# Reading a nanobody interface, mutation by mutation

The starting design is a nanobody set against an S1 RNA-binding domain-containing protein from Isosphaeraceae. Every structure and effect on binding here is a computational judgment, not a measurement.

Target: MSAIGGSEWPFGDRLSPAKAGEWVTVRTRLGVGQTVRGRVIARRPFGVFVDIGVGFPALLEVIQFEGARQRRYNFEEYPAVGDTITARVVAFNDPNRQVALTQLNPHSYLDPSE

Starting nanobody: QVQLVESGGGLVQAGGSLRLSCAASGSISSISQMGWYRQAPGKERELVAAIYFGSVATYYADSVKGRFTISRDNAKNTVYLQMNSLKPEDTAVYYCAAKKILAFNFYWGQGTQVTVSS

Here is the predicted structure of the unmutated complex.
Amino acid sequence: MSAIGGSEWPFGDRLSPAKAGEWVTVRTRLGVGQTVRGRVIARRPFGVFVDIGVGFPALLEVIQFEGARQRRYNFEEYPAVGDTITARVVAFNDPNRQVALTQLNPHSYLDPSE
Amino acid sequence: QVQLVESGGGLVQAGGSLRLSCAASGSISSISQMGWYRQAPGKERELVAAIYFGSVATYYADSVKGRFTISRDNAKNTVYLQMNSLKPEDTAVYYCAAKKILAFNFYWGQGTQVTVSS
């Protein structure tokens, strides 16, 4: 996973100790399975970074895009910067203070423990 | 829980070609990307090429564009790196890497030596 510089993000220095309490709040406010909406802020070969309004980035990986089990995406087909997307929360990356998203239904999303 | 086994390294003259293979086994259903890194003595490990599952998108380091091609055999869970027009500067240990969806860390193979003589 390639990280994008935190200072170029609308999120500032998300990994600073000053932001730790805000991350705890995200963990209590969002739940796995929750539907969220957000705006695409960056595109990468592995997926899109999304601002879902919690002050920390969310990542929708391309393998989690709607339809990703049936066909491969071209990069040009990824949601554009500025687009609004809907997705569900599937996990939290605590060391990176990042929310993980999926557009796959609950029975088909990838589970890294398997 | 993911094992990666590289093969195909060796000694080759400048201008020659090699094909590296990386076979993934174990808990592989949630792998979201695979790639090749390389590390020359005294240097940091660098990303050479990557393929992203769910996409046709690939990544190549500028130093290898047009010479190296990454590909995947979905049926065998194997990723290849075709290396053409090799230069002495390509000499390194090449590591296969895989990342599962949601994971922080990569799984790594043991590496395969590529040596390009002038």

Numbering is sequential along each chain, without an antibody scheme. In the binder's CDR2, Y52 and A57 lie against target P45, with Y52 also touching F46, while G54, S55 and V56 hydrogen-bond to the backbone of target Y73. In CDR3, K99 forms a salt bridge with target E61, and I101, L102 and F104 supply nonpolar packing.

Mutations are always in the binder. Each mutant is made from and compared with the reference, the best design so far.

## S32Y/V56S/L102F

S32 grazes target E61 and I63, V56 rests on R72 and N74, and L102 contacts E61, V90 and P112. Is this mutant predicted to enhance binding?

No, it reduces it greatly, and no reliable pose emerges. The aromatics may crowd the interface, but no single mutation can be blamed.

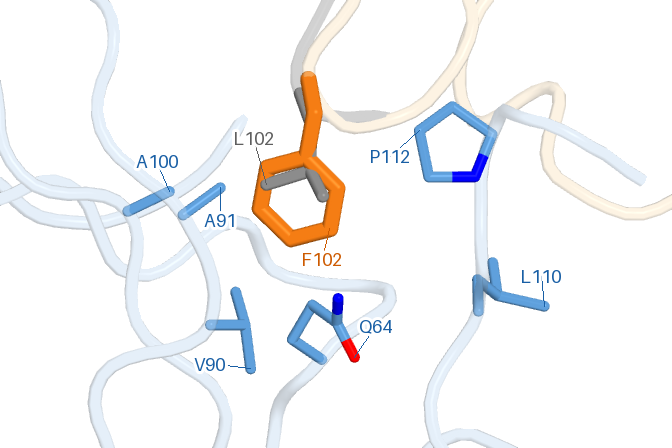
L102F overlaid on the reference pose near target V90 and P112, with the old side chain gray, the new one orange and target residues blue. Only one of the repeated predictions is pictured each time, with dashes for its possible hydrogen bonds; the text counts only contacts that most of the models share.

## I31F/S32K/Q33N

These CDR1 residues only brush the target: I31 at I63, S32 at E61 and I63, and Q33 at M1, F46 and E61. Is modelled complex formation favoured or disfavoured?

Strongly disfavoured, with no dependable placement. Lysine might seem a good partner for E61, but its effect cannot be separated from the others.

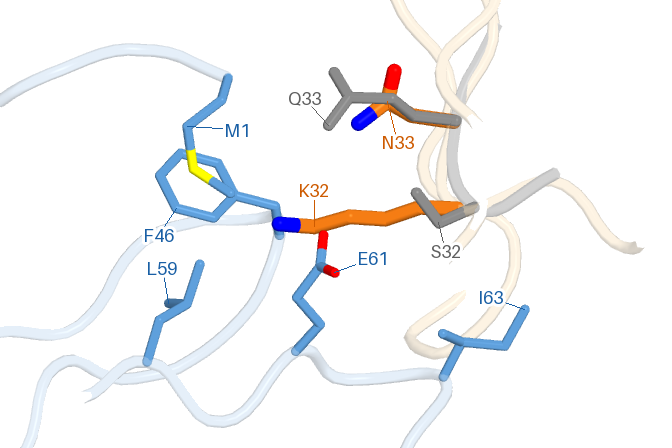
S32K and Q33N overlaid on the reference pose near target F46, E61 and I63.

## G54D/L102K/F106Y

G54 bonds to target Y73, L102 packs against V90 and P112, and F106 has no lasting contact. What do these mutations do to the computed strength of the complex?

They weaken it severely, leaving the pose uncertain. Putting charges into close-fitting sites could be costly, though the cause is not isolated.

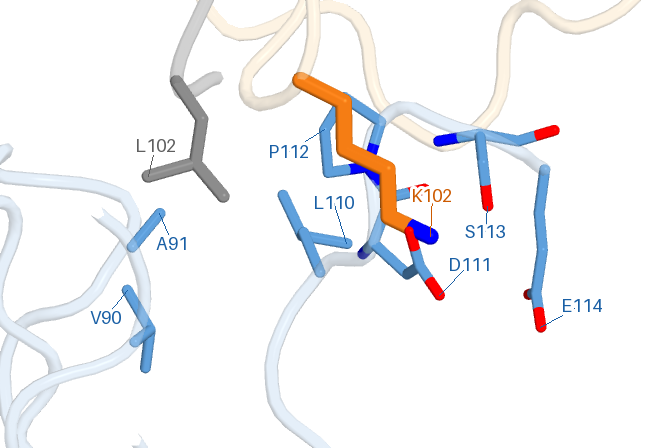
L102K overlaid on the reference pose near target V90, L110 and P112.

## L102A

L102 bonds to target E61 through its backbone and packs against V90 and P112. What is the expected affinity change?

A large decrease, with no convincing pose. In this reference, the packing supplied by leucine may be needed to seat CDR3.

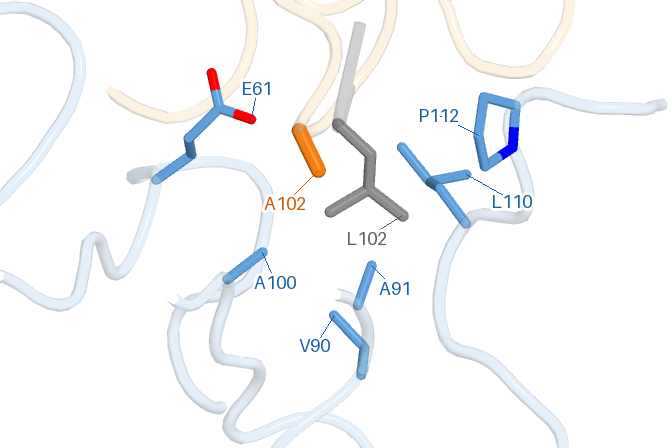
L102A overlaid on the reference pose near target E61, V90 and P112.

## S27F

S27, in CDR1, makes no regular contact with the target. Is the mutant's predicted binding better, worse or a tie?

A tie, so the reference stays. F27 reaches target E114, while binder S30 picks up P112 and I101 picks up E61. Touching a charged chain end probably offers an aromatic ring little.

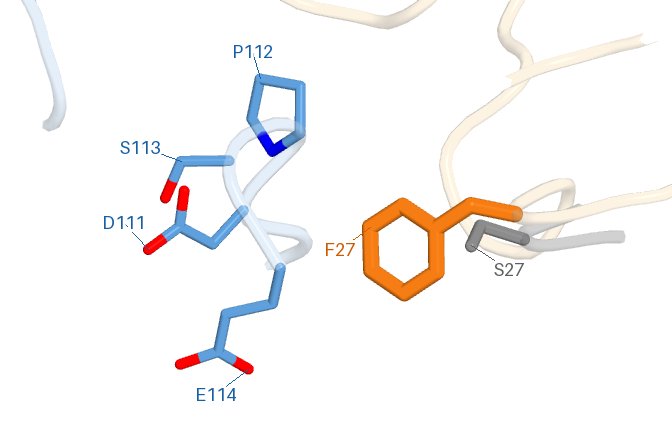
S27F near target P112 and E114.

## L102I

L102, beside target V90 and P112, becomes its isomer. Does this enhance predicted binding?

No, it sharply reduces it, and the binder finds no trustworthy position. Isoleucine branches closer to the backbone, so shape seems to matter beyond hydrophobicity.

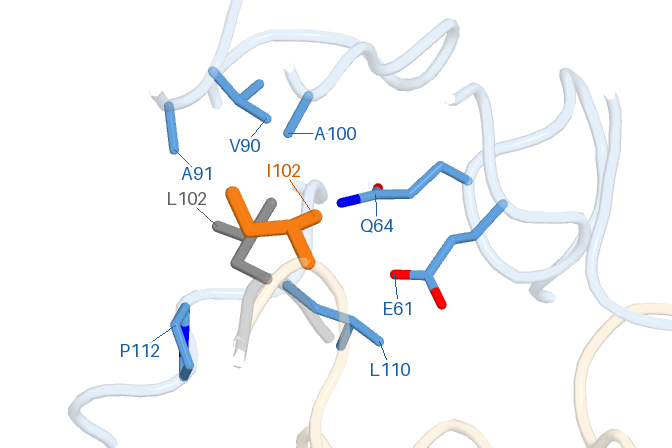
L102I overlaid on the reference pose near target E61, V90 and P112.

## F106L

F106, in CDR3, has no consistent target partner. Does leucine favour or disfavour the modelled complex?

It heavily disfavours it, and no clear pose remains. The contacts do not explain this; the ring may support the loop's shape.

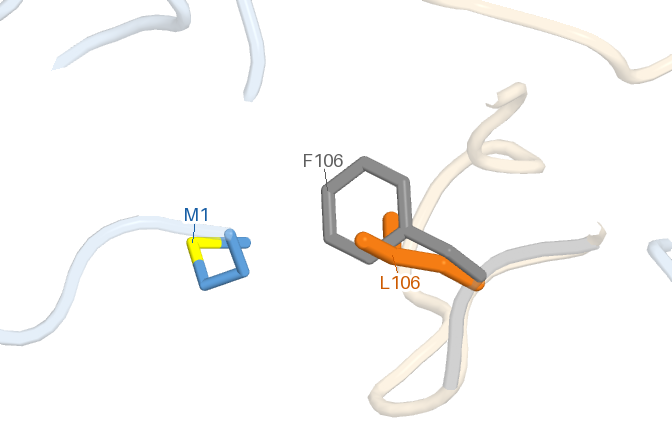
F106L overlaid on the reference pose near target M1.

## I101V

I101 lies against target I63, Q64, L110 and P112. What does removing one carbon do to the complex's predicted strength?

It strengthens it, and this mutant becomes the reference. V101 keeps I63 and Q64, and binder F104 gains target M1. A smaller branched side chain may let CDR3 settle more comfortably.

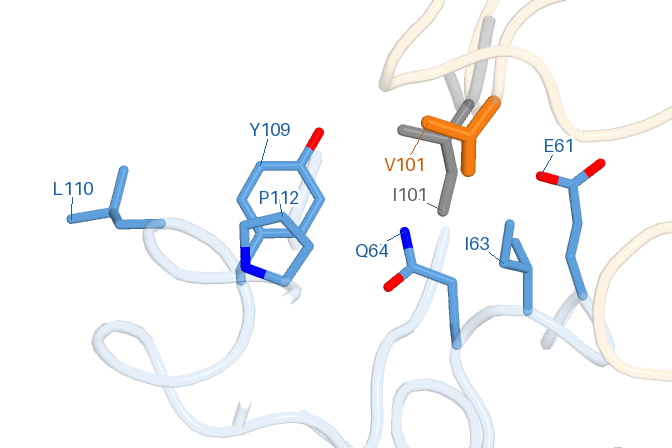
I101V near target I63, Q64, L110 and P112.

## V101P

V101 touches target I63 and Q64. What affinity change is expected with proline?

A large decrease. P101 touches I63 and L110 but leaves Q64, and binder Q33, L47 and Y52 lose their contacts with target I4. Proline restricts the backbone and lacks an amide hydrogen, which may shift the loop.

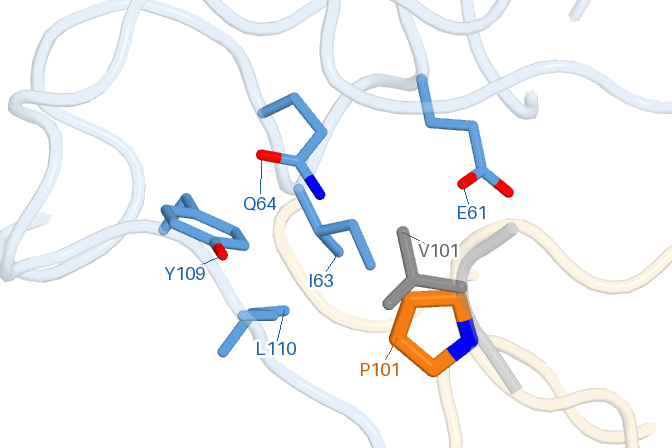
V101P near target I63, Q64 and L110.

## S55N

S55 nestles against target V62 and Y78, hydrogen-bonding to Y78 and the Y73 backbone. Is asparagine predicted to bind better, worse or the same?

Far worse, without a credible pose. Its longer amide probably cannot reproduce the bonds of serine's compact hydroxyl.

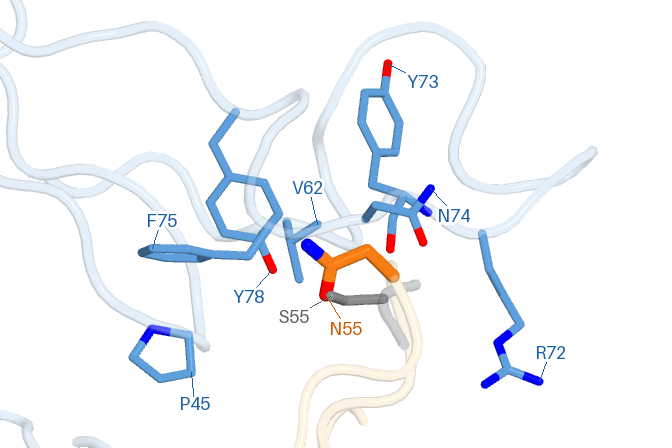
S55N overlaid on the reference pose near target V62, Y73 and Y78.

## V56W

V56 rests on target R72 and N74 and pairs its backbone with Y73. Does tryptophan enhance modelled binding?

No, it reduces it drastically, and the placement becomes unreliable. The bulky indole may obstruct the backbone pairing.

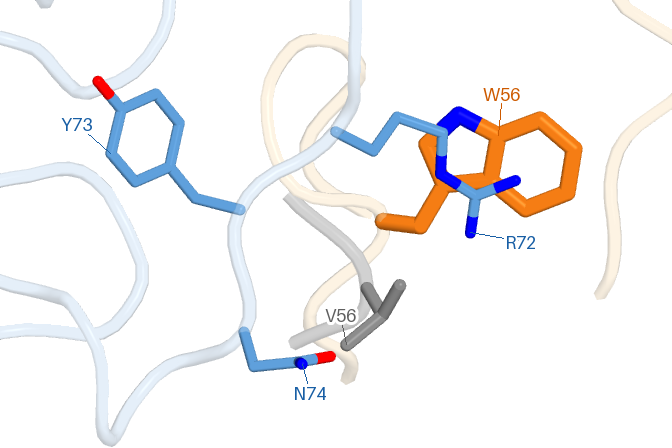
V56W overlaid on the reference pose near target R72, Y73 and N74.

## G54W

G54 makes a backbone hydrogen bond with target Y73. Is complex formation predicted to be favoured or disfavoured by tryptophan?

Strongly disfavoured, with no settled pose. Glycine permits a close approach and unusual backbone angles, and either may be needed here.

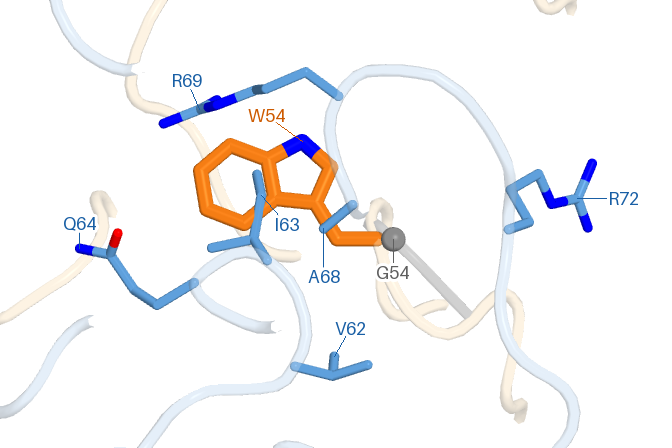
G54W overlaid on the reference pose near target V62, I63 and R72.

## V56D

V56 offers a nonpolar side chain to target R72 and N74. What does aspartate do to the computed strength of the complex?

Nothing notable, so valine stays. D56 keeps the Y73 pairing and hydrogen-bonds to N74 and the F75 backbone. However, it stops packing against R72, binder Q33 and Y52 lose their bonds to target I4, and K99 leaves target A3. Gains and losses plausibly cancel.

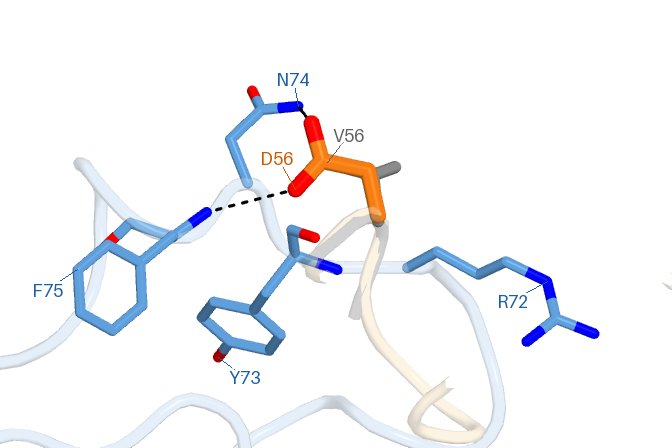
V56D near target R72, Y73, N74 and F75.

## G54D

G54, backbone to backbone with target Y73, now becomes aspartate on its own. What is the expected affinity change?

A steep decrease, with no dependable pose. Since aspartate and tryptophan both fare badly, this position probably has little tolerance for a side chain.

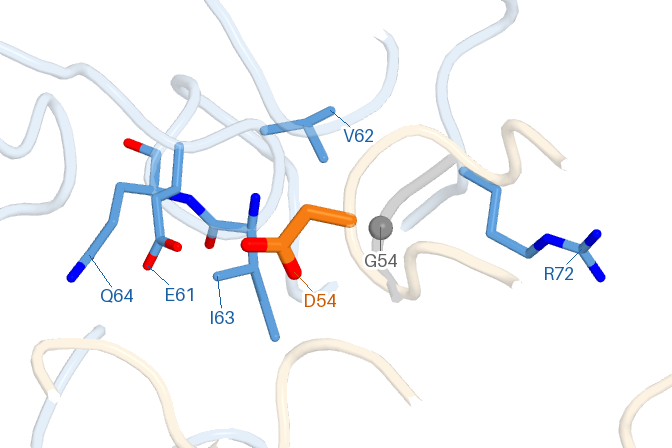
G54D overlaid on the reference pose near target E61, V62 and R72.

## V101Y

V101 sits against target I63 and Q64. Is predicted binding with tyrosine better, worse or a tie?

Worse. Y101 keeps I63 but trades Q64 for target Y109, which binder L102 also reaches, and F104 loses target M1. The ring seems to displace CDR3 from the fit valine allows.

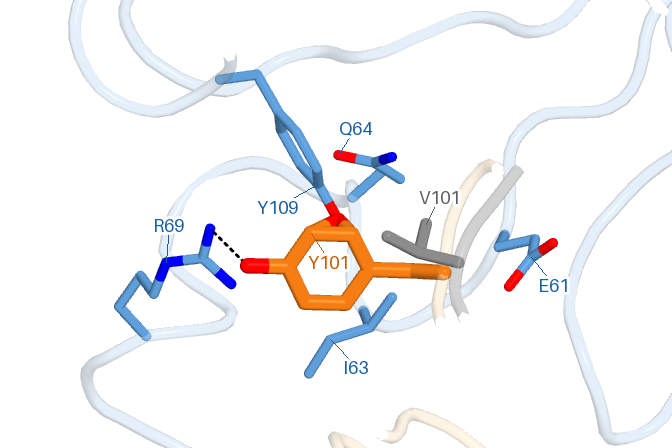
V101Y near target I63, Q64 and Y109.

## F53S/V56T/L102A

F53 skims target V62 and I63, V56 lies along R72 to N74, and L102 packs against V90 and A91 in this reference. Is the combination predicted to enhance binding?

Yes, and all three mutations enter the reference. S53 packs against I63. T56 keeps R72 and the backbone pairing while adding hydrogen bonds to Y73 and N74, plausibly because threonine combines valine's shape with a hydroxyl. A102 touches P112 and bonds to E61 through its backbone. Binder F104 trades target M1 for P95, and the Q33 and K99 contacts with target I4 and A3 disappear.

No mutation earns the credit alone. L102A was very damaging in the starting design, so its effect apparently depends on the other changes, possibly including I101V.

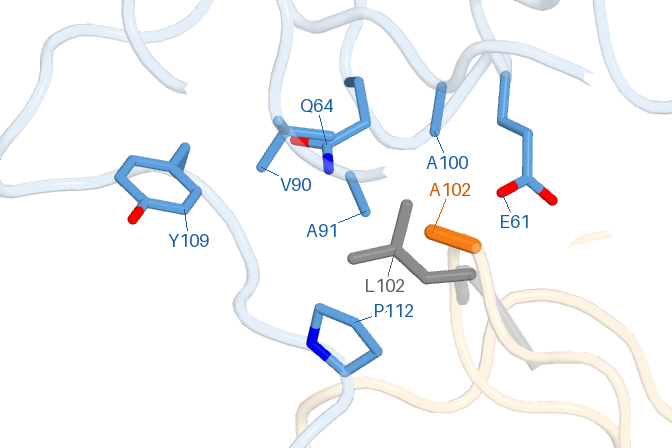
L102A near target E61, V90 and P112.

## S55Y/T56D/A98L

S55 bonds to target Y73 and Y78, T56 bonds to Y73 and N74, and A98 in CDR3 has no persistent contact. Is modelled complex formation favoured or disfavoured?

Greatly disfavoured, with no reliable pose. Aspartate was tolerated at 56 earlier and serine proved sensitive at 55, so S55Y is a suspect, but unproven.

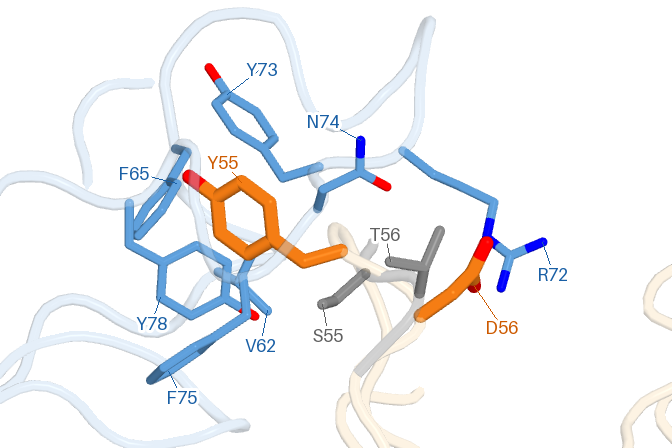
S55Y and T56D overlaid on the reference pose near target V62, Y73, N74 and Y78.

## What this target wants

The best design carries F53S/V56T/I101V/L102A. Its predicted binding is far better than the start's, with moderate confidence in the interface.

Final nanobody: QVQLVESGGGLVQAGGSLRLSCAASGSISSISQMGWYRQAPGKERELVAAIYSGSTATYYADSVKGRFTISRDNAKNTVYLQMNSLKPEDTAVYYCAAKKVAAFNFYWGQGTQVTVSS

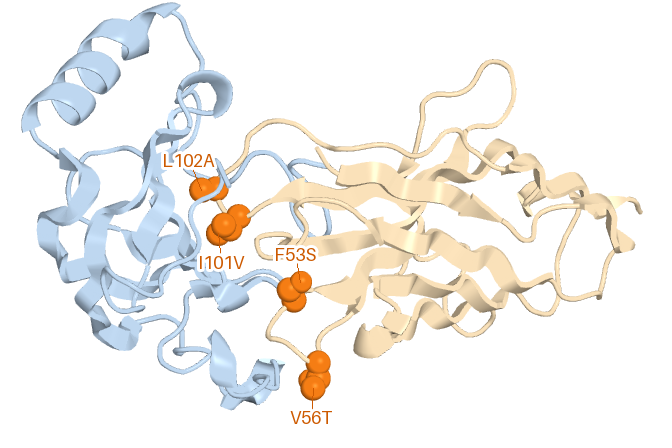
The final complex, with the target pale blue, the binder pale orange and side chains that differ from the start as orange spheres.

The predictions favour a compact CDR2 along target R72 to N74: glycine at 54, serine at 55 to bond with Y73 and Y78, and a modest side chain at 56. Threonine at 56 accompanies serine at 53 in the best design.

In CDR3, they favour a small branched hydrophobe at 101, facing target I63 and Q64. Position 102 depends on context, with leucine preferred at the start and alanine present in the best combination. F106 is worth keeping and ends up against target M1. Binder Y52 on P45 and F46, K99 paired with E61, and F104 on N93 and P95 also carry the interface, although their replacement is untested.

The predictions argue against replacing G54 or S55, putting tryptophan at 56, or putting proline or tyrosine at 101. Extra contacts alone, as with S27F, need not improve modelled binding.